# Changing a nanobody against a Streptosporangiales DUF4232 protein

An arginine stands in a loop of the target, between a pair of acidic residues and a phenylalanine, where the starting nanobody meets it with both CDR1 and CDR2. The target is a DUF4232 domain-containing protein from Streptosporangiales, or possibly one domain of it. All structures and effects on binding described here are computed, not measured.

Target: MKALIVTGAMLGTIAAATVPAQAAGAQAEAQPVQCTAGRLKAQVGRIDPAAGNRFAPLVLTNVSGRSCWTRGFVGLIMIDAHRDALTTRVRRDGPAGPRVVLAPGGRAVARLHWGAVETGAETSCPAPSGLLVIPPDERAFLDIPFKADRVCDHGLIRVGPLKKG

Starting nanobody: QVQLVESGGGLVQAGGSLRLSCAASGLTFGSHATGWFRQAPGKEREFVAAIDSGGSTYYADSVKGRFTISRDNSKNTQYLQMNSLKPEDTAVYYCAAIRITSGNEEIFKLYWGQGTQVTVSS

Folding the sequences together gives this model.
Amino acid sequence: MKALIVTGAMLGTIAAATVPAQAAGAQAEAQPVQCTAGRLKAQVGRIDPAAGNRFAPLVLTNVSGRSCWTRGFVGLIMIDAHRDALTTRVRRDGPAGPRVVLAPGGRAVARLHWGAVETGAETSCPAPSGLLVIPPDERAFLDIPFKADRVCDHGLIRVGPLKKG
Amino acid sequence: QVQLVESGGGLVQAGGSLRLSCAASGLTFGSHATGWFRQAPGKEREFVAAIDSGGSTYYADSVKGRFTISRDNSKNTQYLQMNSLKPEDTAVYYCAAIRITSGNEEIFKLYWGQGTQVTVSS
Repeated sequence: MKALIVTGAMLGTIAAATVPAQAAGAQAEAQPVQCTAGRLKAQVGRIDPAAGNRFAPLVLTNVSGRSCWTRGFVGLIMIDAHRDALTTRVRRDGPAGPRVVLAPGGRAVARLHWGAVETGAETSCPAPSGLLVIPPDERAFLDIPFKADRVCDHGLIRVGPLKKG
Repeated sequence: QVQLVESGGGLVQAGGSLRLSCAASGLTFGSHATGWFRQAPGKEREFVAAIDSGGSTYYADSVKGRFTISRDNSKNTQYLQMNSLKPEDTAVYYCAAIRITSGNEEIFKLYWGQGTQVTVSS
């Protein structure tokens, strides 16, 4: 019988100072969804006259708690003081711009332009008190105040692309 | 021709329920902006509810939690389920749809149904 002496010399592990691994996991950021009517509030800003022309910003504000994107042109329907729809002709003014990402509270602005002088055989012009705003690629609308004395050329409104405001 | 026909109105006791229907011909609800409005006596026509392209629903503050808008594309019909009705909900309810005619200009035309009366008694 030979006695086996096993001296367990634990060799001192050089404690490599393990730098705590910071979790360098790139969290996949959720891509923002498109801004829908329920995420937005709309407002027409101050109307600036220029001879027979009128200009106003249409401001869309992201009132949700999440970022959303928008791009392109709104649809519009003018509403009179009796809440009846006025014929509205929308002409897109310029090319669509890039996508606009709106953080919570972020704004997108479309430039509105219309004439206030009768054209051709026109004897009167629509006088809206409200506006239905249809966001791009949307099938719902925002109902907002819009007071203008006259929108001539049979209710023609030129609408610029939505841009970050 | 676009026609919107509402049904399902009537007299109901406060706290009761009604379901309004709006059947369309000449347009397809699933591809147009649509919703419900109402007009109480002596008041302006006001927004009630809409359903967007993603199926999300939107409501006037006065009806949130009580009313539910829905759409059945196979029947080309939209609905307004009205629960916990109050006397203040008494109005003519209108179905609304927006047709877009595309071209060099976009022409937006709003269509209304003839309306259906809802009367909520106390």

Numbering runs sequentially along each chain, without an antibody scheme. The arginine is the target's Arg139, flanked by Glu138 and Ala140. Nearby, the binder's CDR3 covers the target's Ile77 and Ile134 and forms salt bridges with Arg89, Arg91 and Arg92. Every change is made in the binder, and each mutant is compared with the baseline, the best design up to that point.

## A33F

Think of A33F as a predicted downgrade to binding. Ala33 in CDR1 rests against the target's Arg139, and with phenylalanine there the complex cannot be modelled reliably. The ring probably needs more room than the site offers.

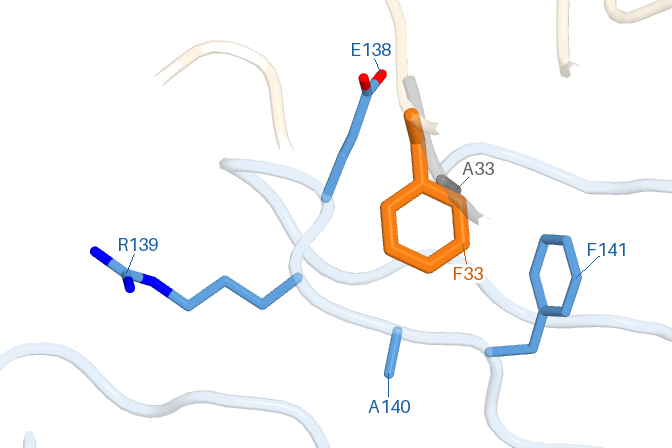
A33F beside the target's Arg139, Ala140 and Phe141, with the old side chain gray, the new one orange and target residues blue. In every panel, a dashed line is a polar contact in that particular model; the text follows the consensus of the predictions, so the two can differ.

## Y58W/I107T

Y58W/I107T has a neutral predicted influence on binding. In CDR2, Trp58 keeps the tyrosine's contacts with the target's Ala37 and Gly38 and adds Ala140, while CDR3 position 107 remains peripheral. The binder's Gly30 and Thr34 lose their backbone hydrogen bonds to Arg139, which may offset any gain. The baseline stays.

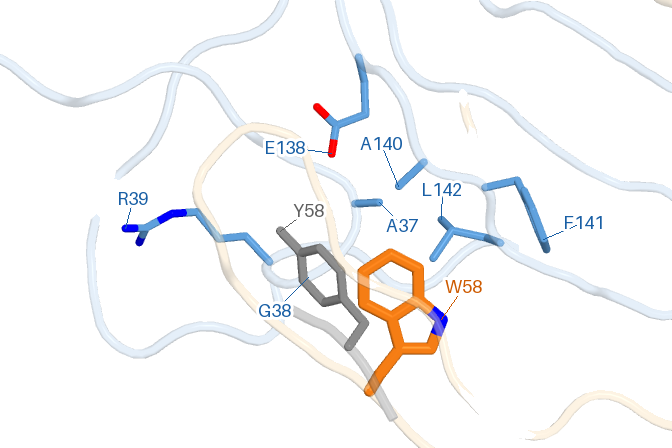
Y58W near the target's Ala37, Gly38 and Ala140.

## S53G/Y58F/I107L

Predicted affinity after S53G/Y58F/I107L is essentially unchanged. Glycine removes the hydrogen bonds from Ser53, in CDR2, to the target's Asp137 and Glu138. Phe58 lies against the target's Thr36, Gly38 and Ala140, and Leu107 only grazes the surface. The individual effects cannot be separated, and none of these changes is kept.

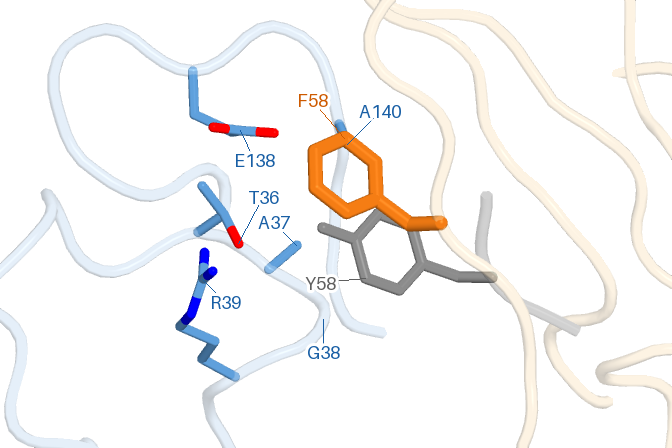
Y58F near the target's Thr36, Gly38 and Ala140.

## F108D

F108D counts as a predicted setback. Phe108 in CDR3 covers a largely nonpolar patch formed by the target's Gly75, Leu76, Ile77, Val90 and Ile134. Aspartate yields no dependable model of the complex, plausibly because it replaces a broad ring with a charge that is costly to bury.

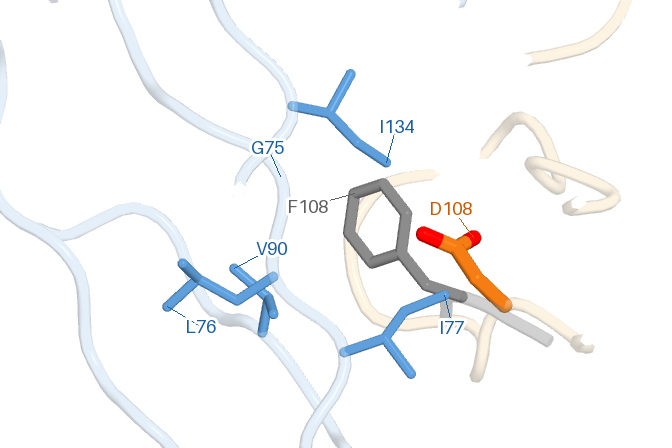
F108D at the target's Ile77, Val90 and Ile134.

## I98F

I98F, within CDR3, is predicted to disfavor binding. Ile98 fits among the target's Ile77, Ile134 and Phe141, whereas the mutant's placement is uncertain. Phenylalanine is also hydrophobic, so shape is the likelier problem.

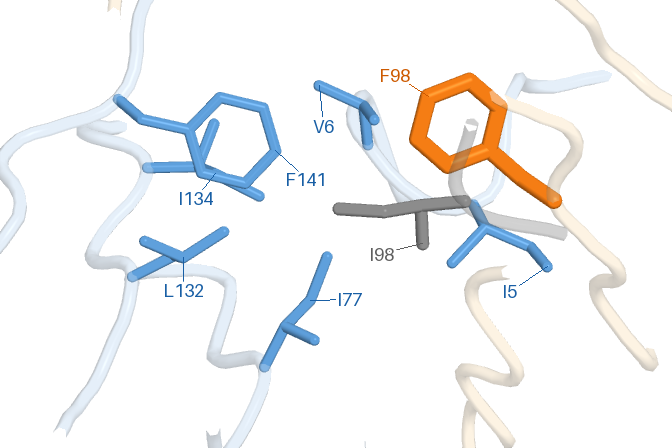
I98F near the target's Ile77, Leu132, Ile134 and Phe141.

## I100Q

Predicted affinity improves after I100Q. Neither residue at this CDR3 position touches the target consistently. Elsewhere, the binder's Ala33 gains contact with Ala140 and its Phe108 loses contact with Leu76. A polar side chain may suit an exposed position, but the contacts do not explain the gain. This mutant becomes the baseline.

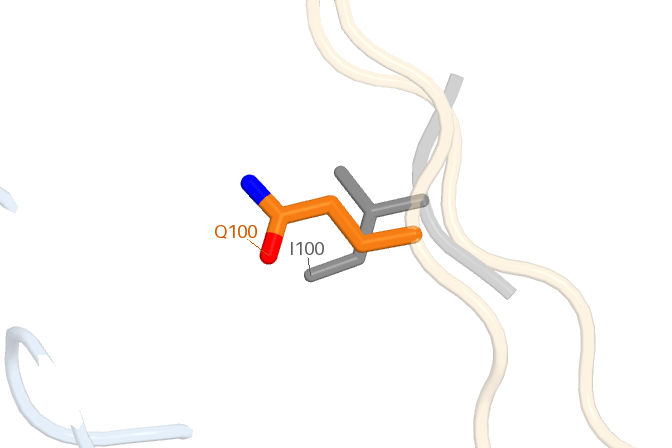
I100Q, with no target residue close enough to draw.

## G54K

Think of G54K as a step down in predicted binding. Gly54 in CDR2 brushes the target's Thr36, but lysine finds no lasting partner. The binder's Asp52 loses contact with Thr36 and its Tyr58 with Ala140, suggesting that CDR2 sits less well in this background.

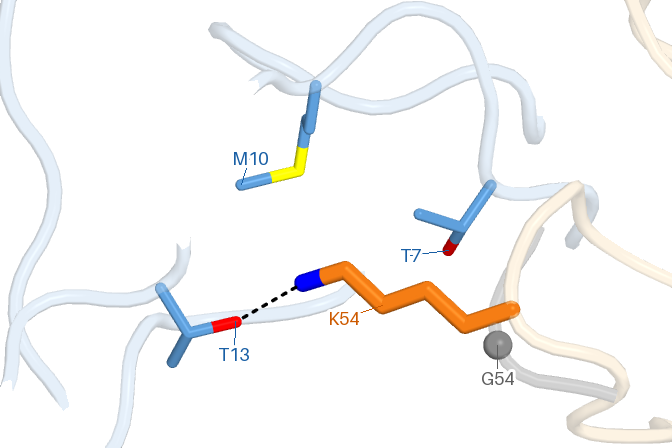
G54K, with the old binder laid onto the new pose, near the target's Thr7, Met10 and Thr13.

## S53D

S53D is predicted to strongly disfavor binding. Ser53 hydrogen-bonds to the target's Glu138, and the mutant has no trustworthy bound arrangement. The binder's Asp52 already lies near that glutamate, so a further carboxylate may concentrate too much negative charge.

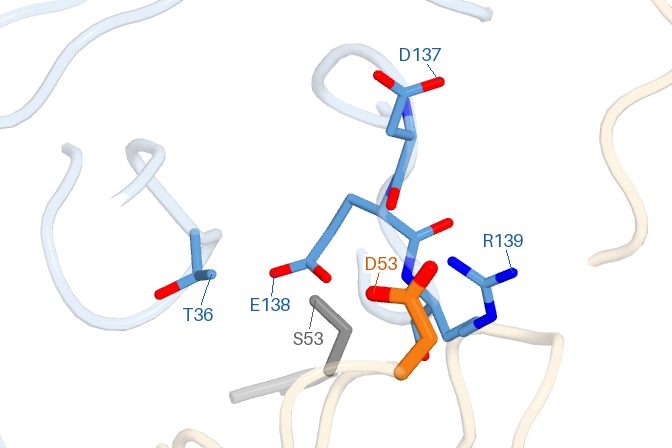
S53D laid onto the earlier design's pose, beside the target's Asp137, Glu138 and Arg139.

## S53G

Predicted affinity falls with S53G alone. Glycine gives up the serine's hydrogen bonds to the target's Glu138 and merely skims the loop, while the binder's Tyr58 loses Ala37 and Gly38. The earlier neutral mutant containing S53G had other changes and a different baseline, either of which could have masked this cost.

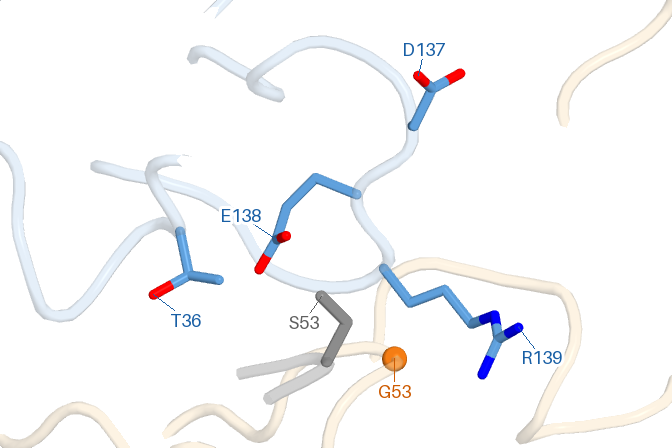
S53G beside the target's Glu138 and Arg139.

## T34F

T34F amounts to a large predicted downgrade. Thr34 in CDR1 forms a backbone-to-backbone hydrogen bond with the target's Arg139, and the mutant cannot be placed with confidence. Phenylalanine has the same backbone groups, so its bulk may instead disturb the local fold that positions them.

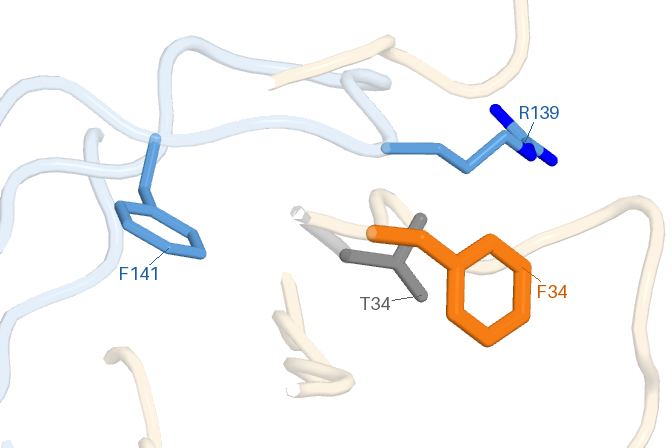
T34F laid onto the earlier design's pose, near the target's Arg139 and Phe141.

## S53T/E106G/F108L

S53T/E106G/F108L weighs heavily against predicted binding. No reliable complex emerges. Threonine adds a branch beside the target's Glu138, glycine removes the carboxylate that CDR3's Glu106 pairs with Arg92, and leucine offers the nonpolar patch less surface. Any of these could contribute.

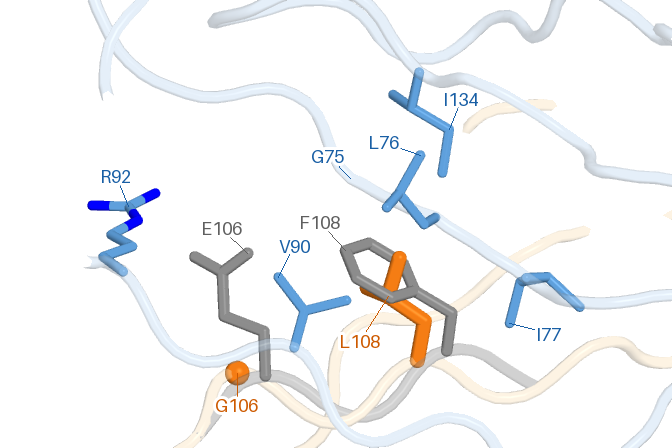
F108L and E106G near the target's Ile77, Val90, Arg92 and Ile134.

## D52S/G54K/E105D

Predicted affinity rises after D52S/G54K/E105D. Asp52 hydrogen-bonded to the target's Thr36 and Gly38 but placed a like charge near Glu138; Ser52 hydrogen-bonds to that glutamate instead. Lys54 lightly touches the target's Gln34 and Asp137, and Asp105 in CDR3 preserves the salt bridges to Arg89 and Arg91. The binder's Gln100 gains a hydrogen bond to Arg139, while Gly30 and Thr34 lose theirs.

Relief of repulsion is a plausible explanation, although no change is isolated. All three enter the baseline, including the lysine that fared worse alone.

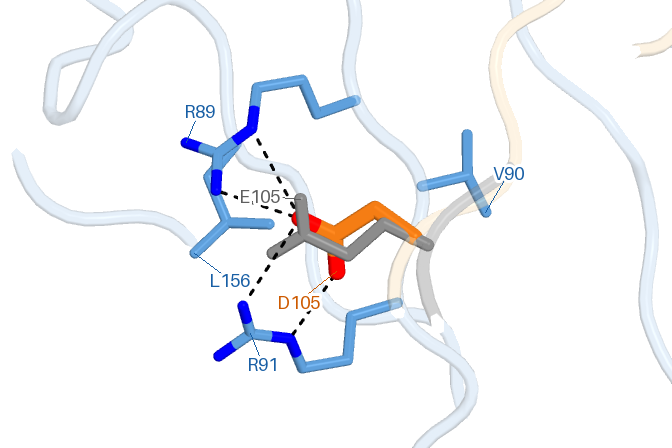
E105D beside the target's Arg89 and Arg91.

## I98L

Think of I98L as a predicted loss for binding. Leucine still touches the target's Ile77, Ile134 and Phe141, but the binder's Ala33 loses Ala140 and its Leu110 loses Ala85. Together with I98F, this suggests that isoleucine's particular shape helps seat the surrounding interface.

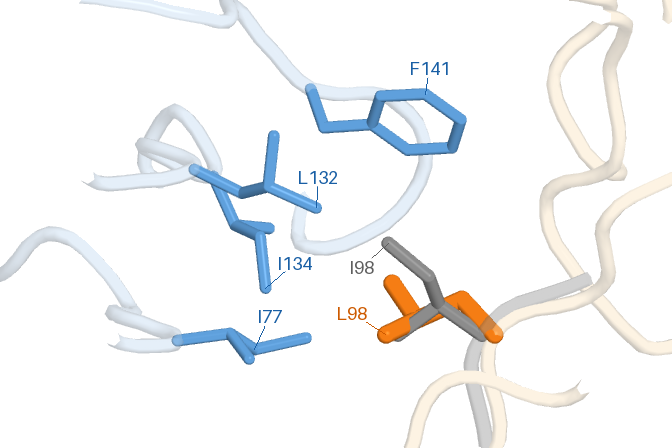
I98L among the target's Ile77, Ile134 and Phe141.

## D105L

D105L works against binding in the prediction. Leucine lies along the target's Arg89 and Arg91 but cannot form the aspartate's salt bridges. New hydrogen bonds elsewhere, including one from the binder's Lys54 to Gln34, apparently fail to compensate. Charge seems to matter here.

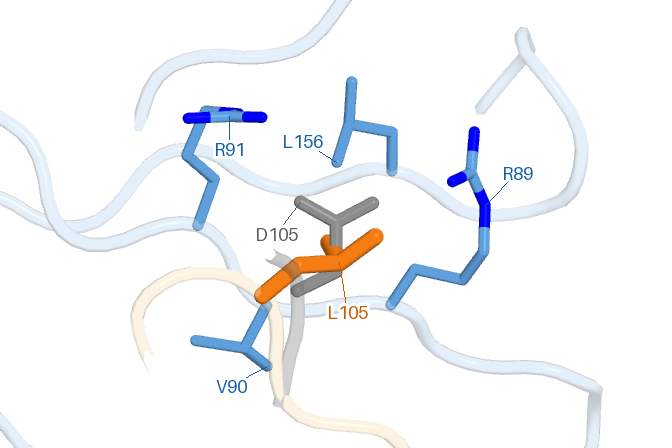
D105L beside the target's Arg89 and Arg91.

## K109S

Predicted affinity increases with K109S. Lys109 in CDR3 has no consistent partner, and serine only brushes the target's Ile77. Farther away, the binder's Tyr58 trades contact with Thr36 for a hydrogen bond to the backbone of Phe141. Removing a positive charge may help against this arginine-rich surface, though the effect looks indirect. Ser109 joins the baseline.

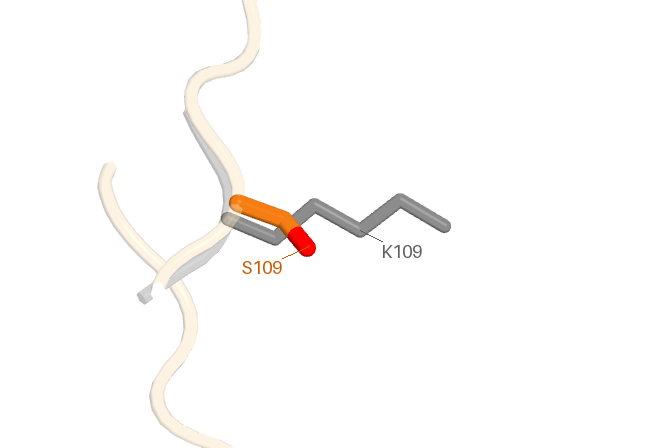
K109S, with no target residue close enough to draw.

## S53W

S53W registers as a predicted downgrade. Ser53 now rests against the target's Arg139, and tryptophan extends that contact to Glu138. However, the binder's Tyr58 loses its hydrogen bond to Phe141, so the large ring may shift CDR2.

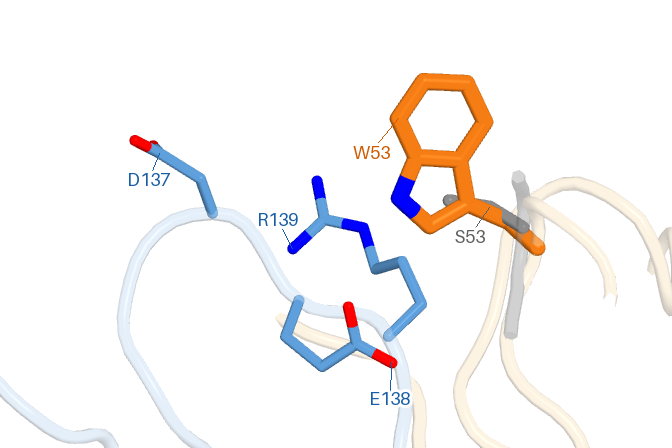
S53W beside the target's Glu138 and Arg139.

## S53D/F108Y

S53D/F108Y is predicted to favor binding. Asp53 retains contact with the target's Arg139 and adds hydrogen bonds to its backbone. Tyr108 keeps an aromatic ring over Gly75, Ile77 and Ile134, though it no longer reaches Val90, and the binder's Ile98 loses Ile134.

S53D alone was strongly unfavorable beside Asp52. With serine at 52 and lysine at 54, the loop may now accommodate the charge, but the contribution of Tyr108 cannot be separated out. Both changes pass into the baseline.

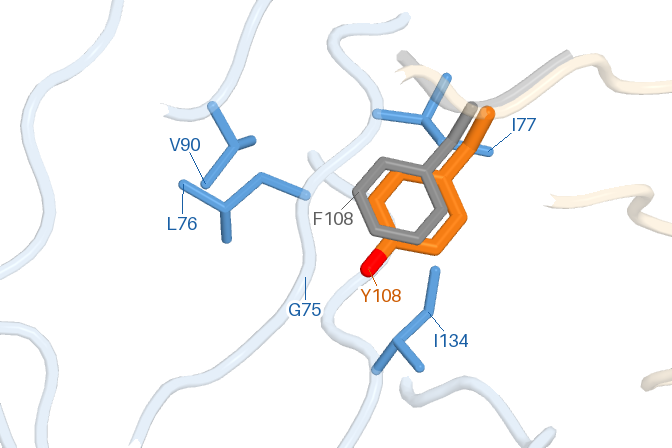
F108Y at the target's Gly75, Ile77 and Ile134.

## H32R

Predicted affinity drops sharply after H32R. Both histidine and arginine at this CDR1 position only graze the target's Arg139. Elsewhere, the binder's Arg45 gains a salt bridge to Asp84, while its Tyr58 loses Gly38 and its Asp105 lies less closely against Arg89. Repulsion from Arg139 is possible, but the contacts do not account for so large a drop.

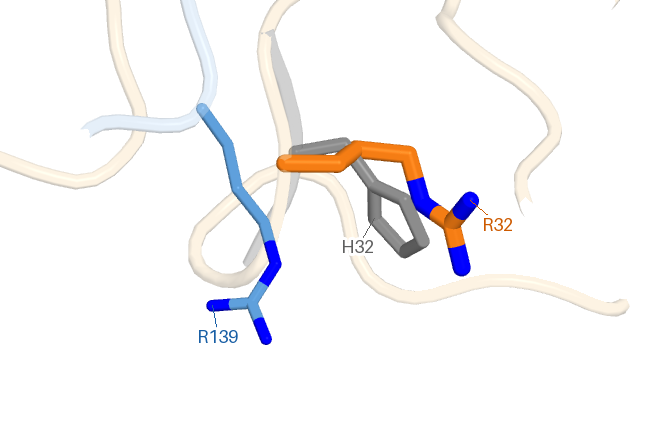
H32R near the target's Arg139.

## The resulting design

The best design carries D52S/S53D/G54K/I100Q/E105D/F108Y/K109S. Its interface is modelled with confidence, and its predicted binding is far better than that of the starting nanobody.

Final sequence: QVQLVESGGGLVQAGGSLRLSCAASGLTFGSHATGWFRQAPGKEREFVAAISDKGSTYYADSVKGRFTISRDNSKNTQYLQMNSLKPEDTAVYYCAAIRQTSGNDEIYSLYWGQGTQVTVSS

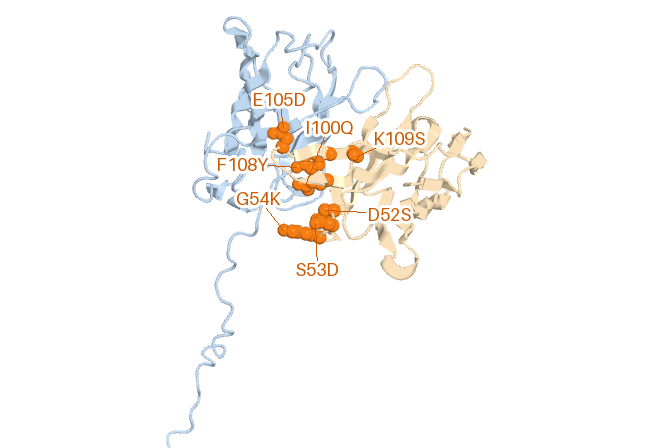
The whole final complex, with the target pale blue, the binder pale orange and side chains that differ from the start as orange spheres.

## What this target wants

Along the target's loop from Asp137 to Phe141, the predictions favor small and polar partners. The binder keeps Ala33 and Thr34, while Ser52, Asp53 and Lys54 hydrogen-bond to Glu138 and the backbones of Arg139 and Asp137, respectively. Gln100 also bonds to Arg139, and Tyr58 and the framework's Phe37 and Phe47 surround Phe141. The CDR2 residues are best treated as a group, since Asp53 and Lys54 each fared worse when introduced alone beside Asp52.

On the target's strands, the predictions favor isoleucine at binder position 98 and an aromatic ring at 108 to cover the patch around Ile77. Acidic residues at 105 and 106 complement Arg89, Arg91 and Arg92, and serine is preferred to lysine at 109.

They disfavor bulky rings at 33, 34, 53 and 98, arginine at 32, aspartate at 108 and loss of the negative charge at 105.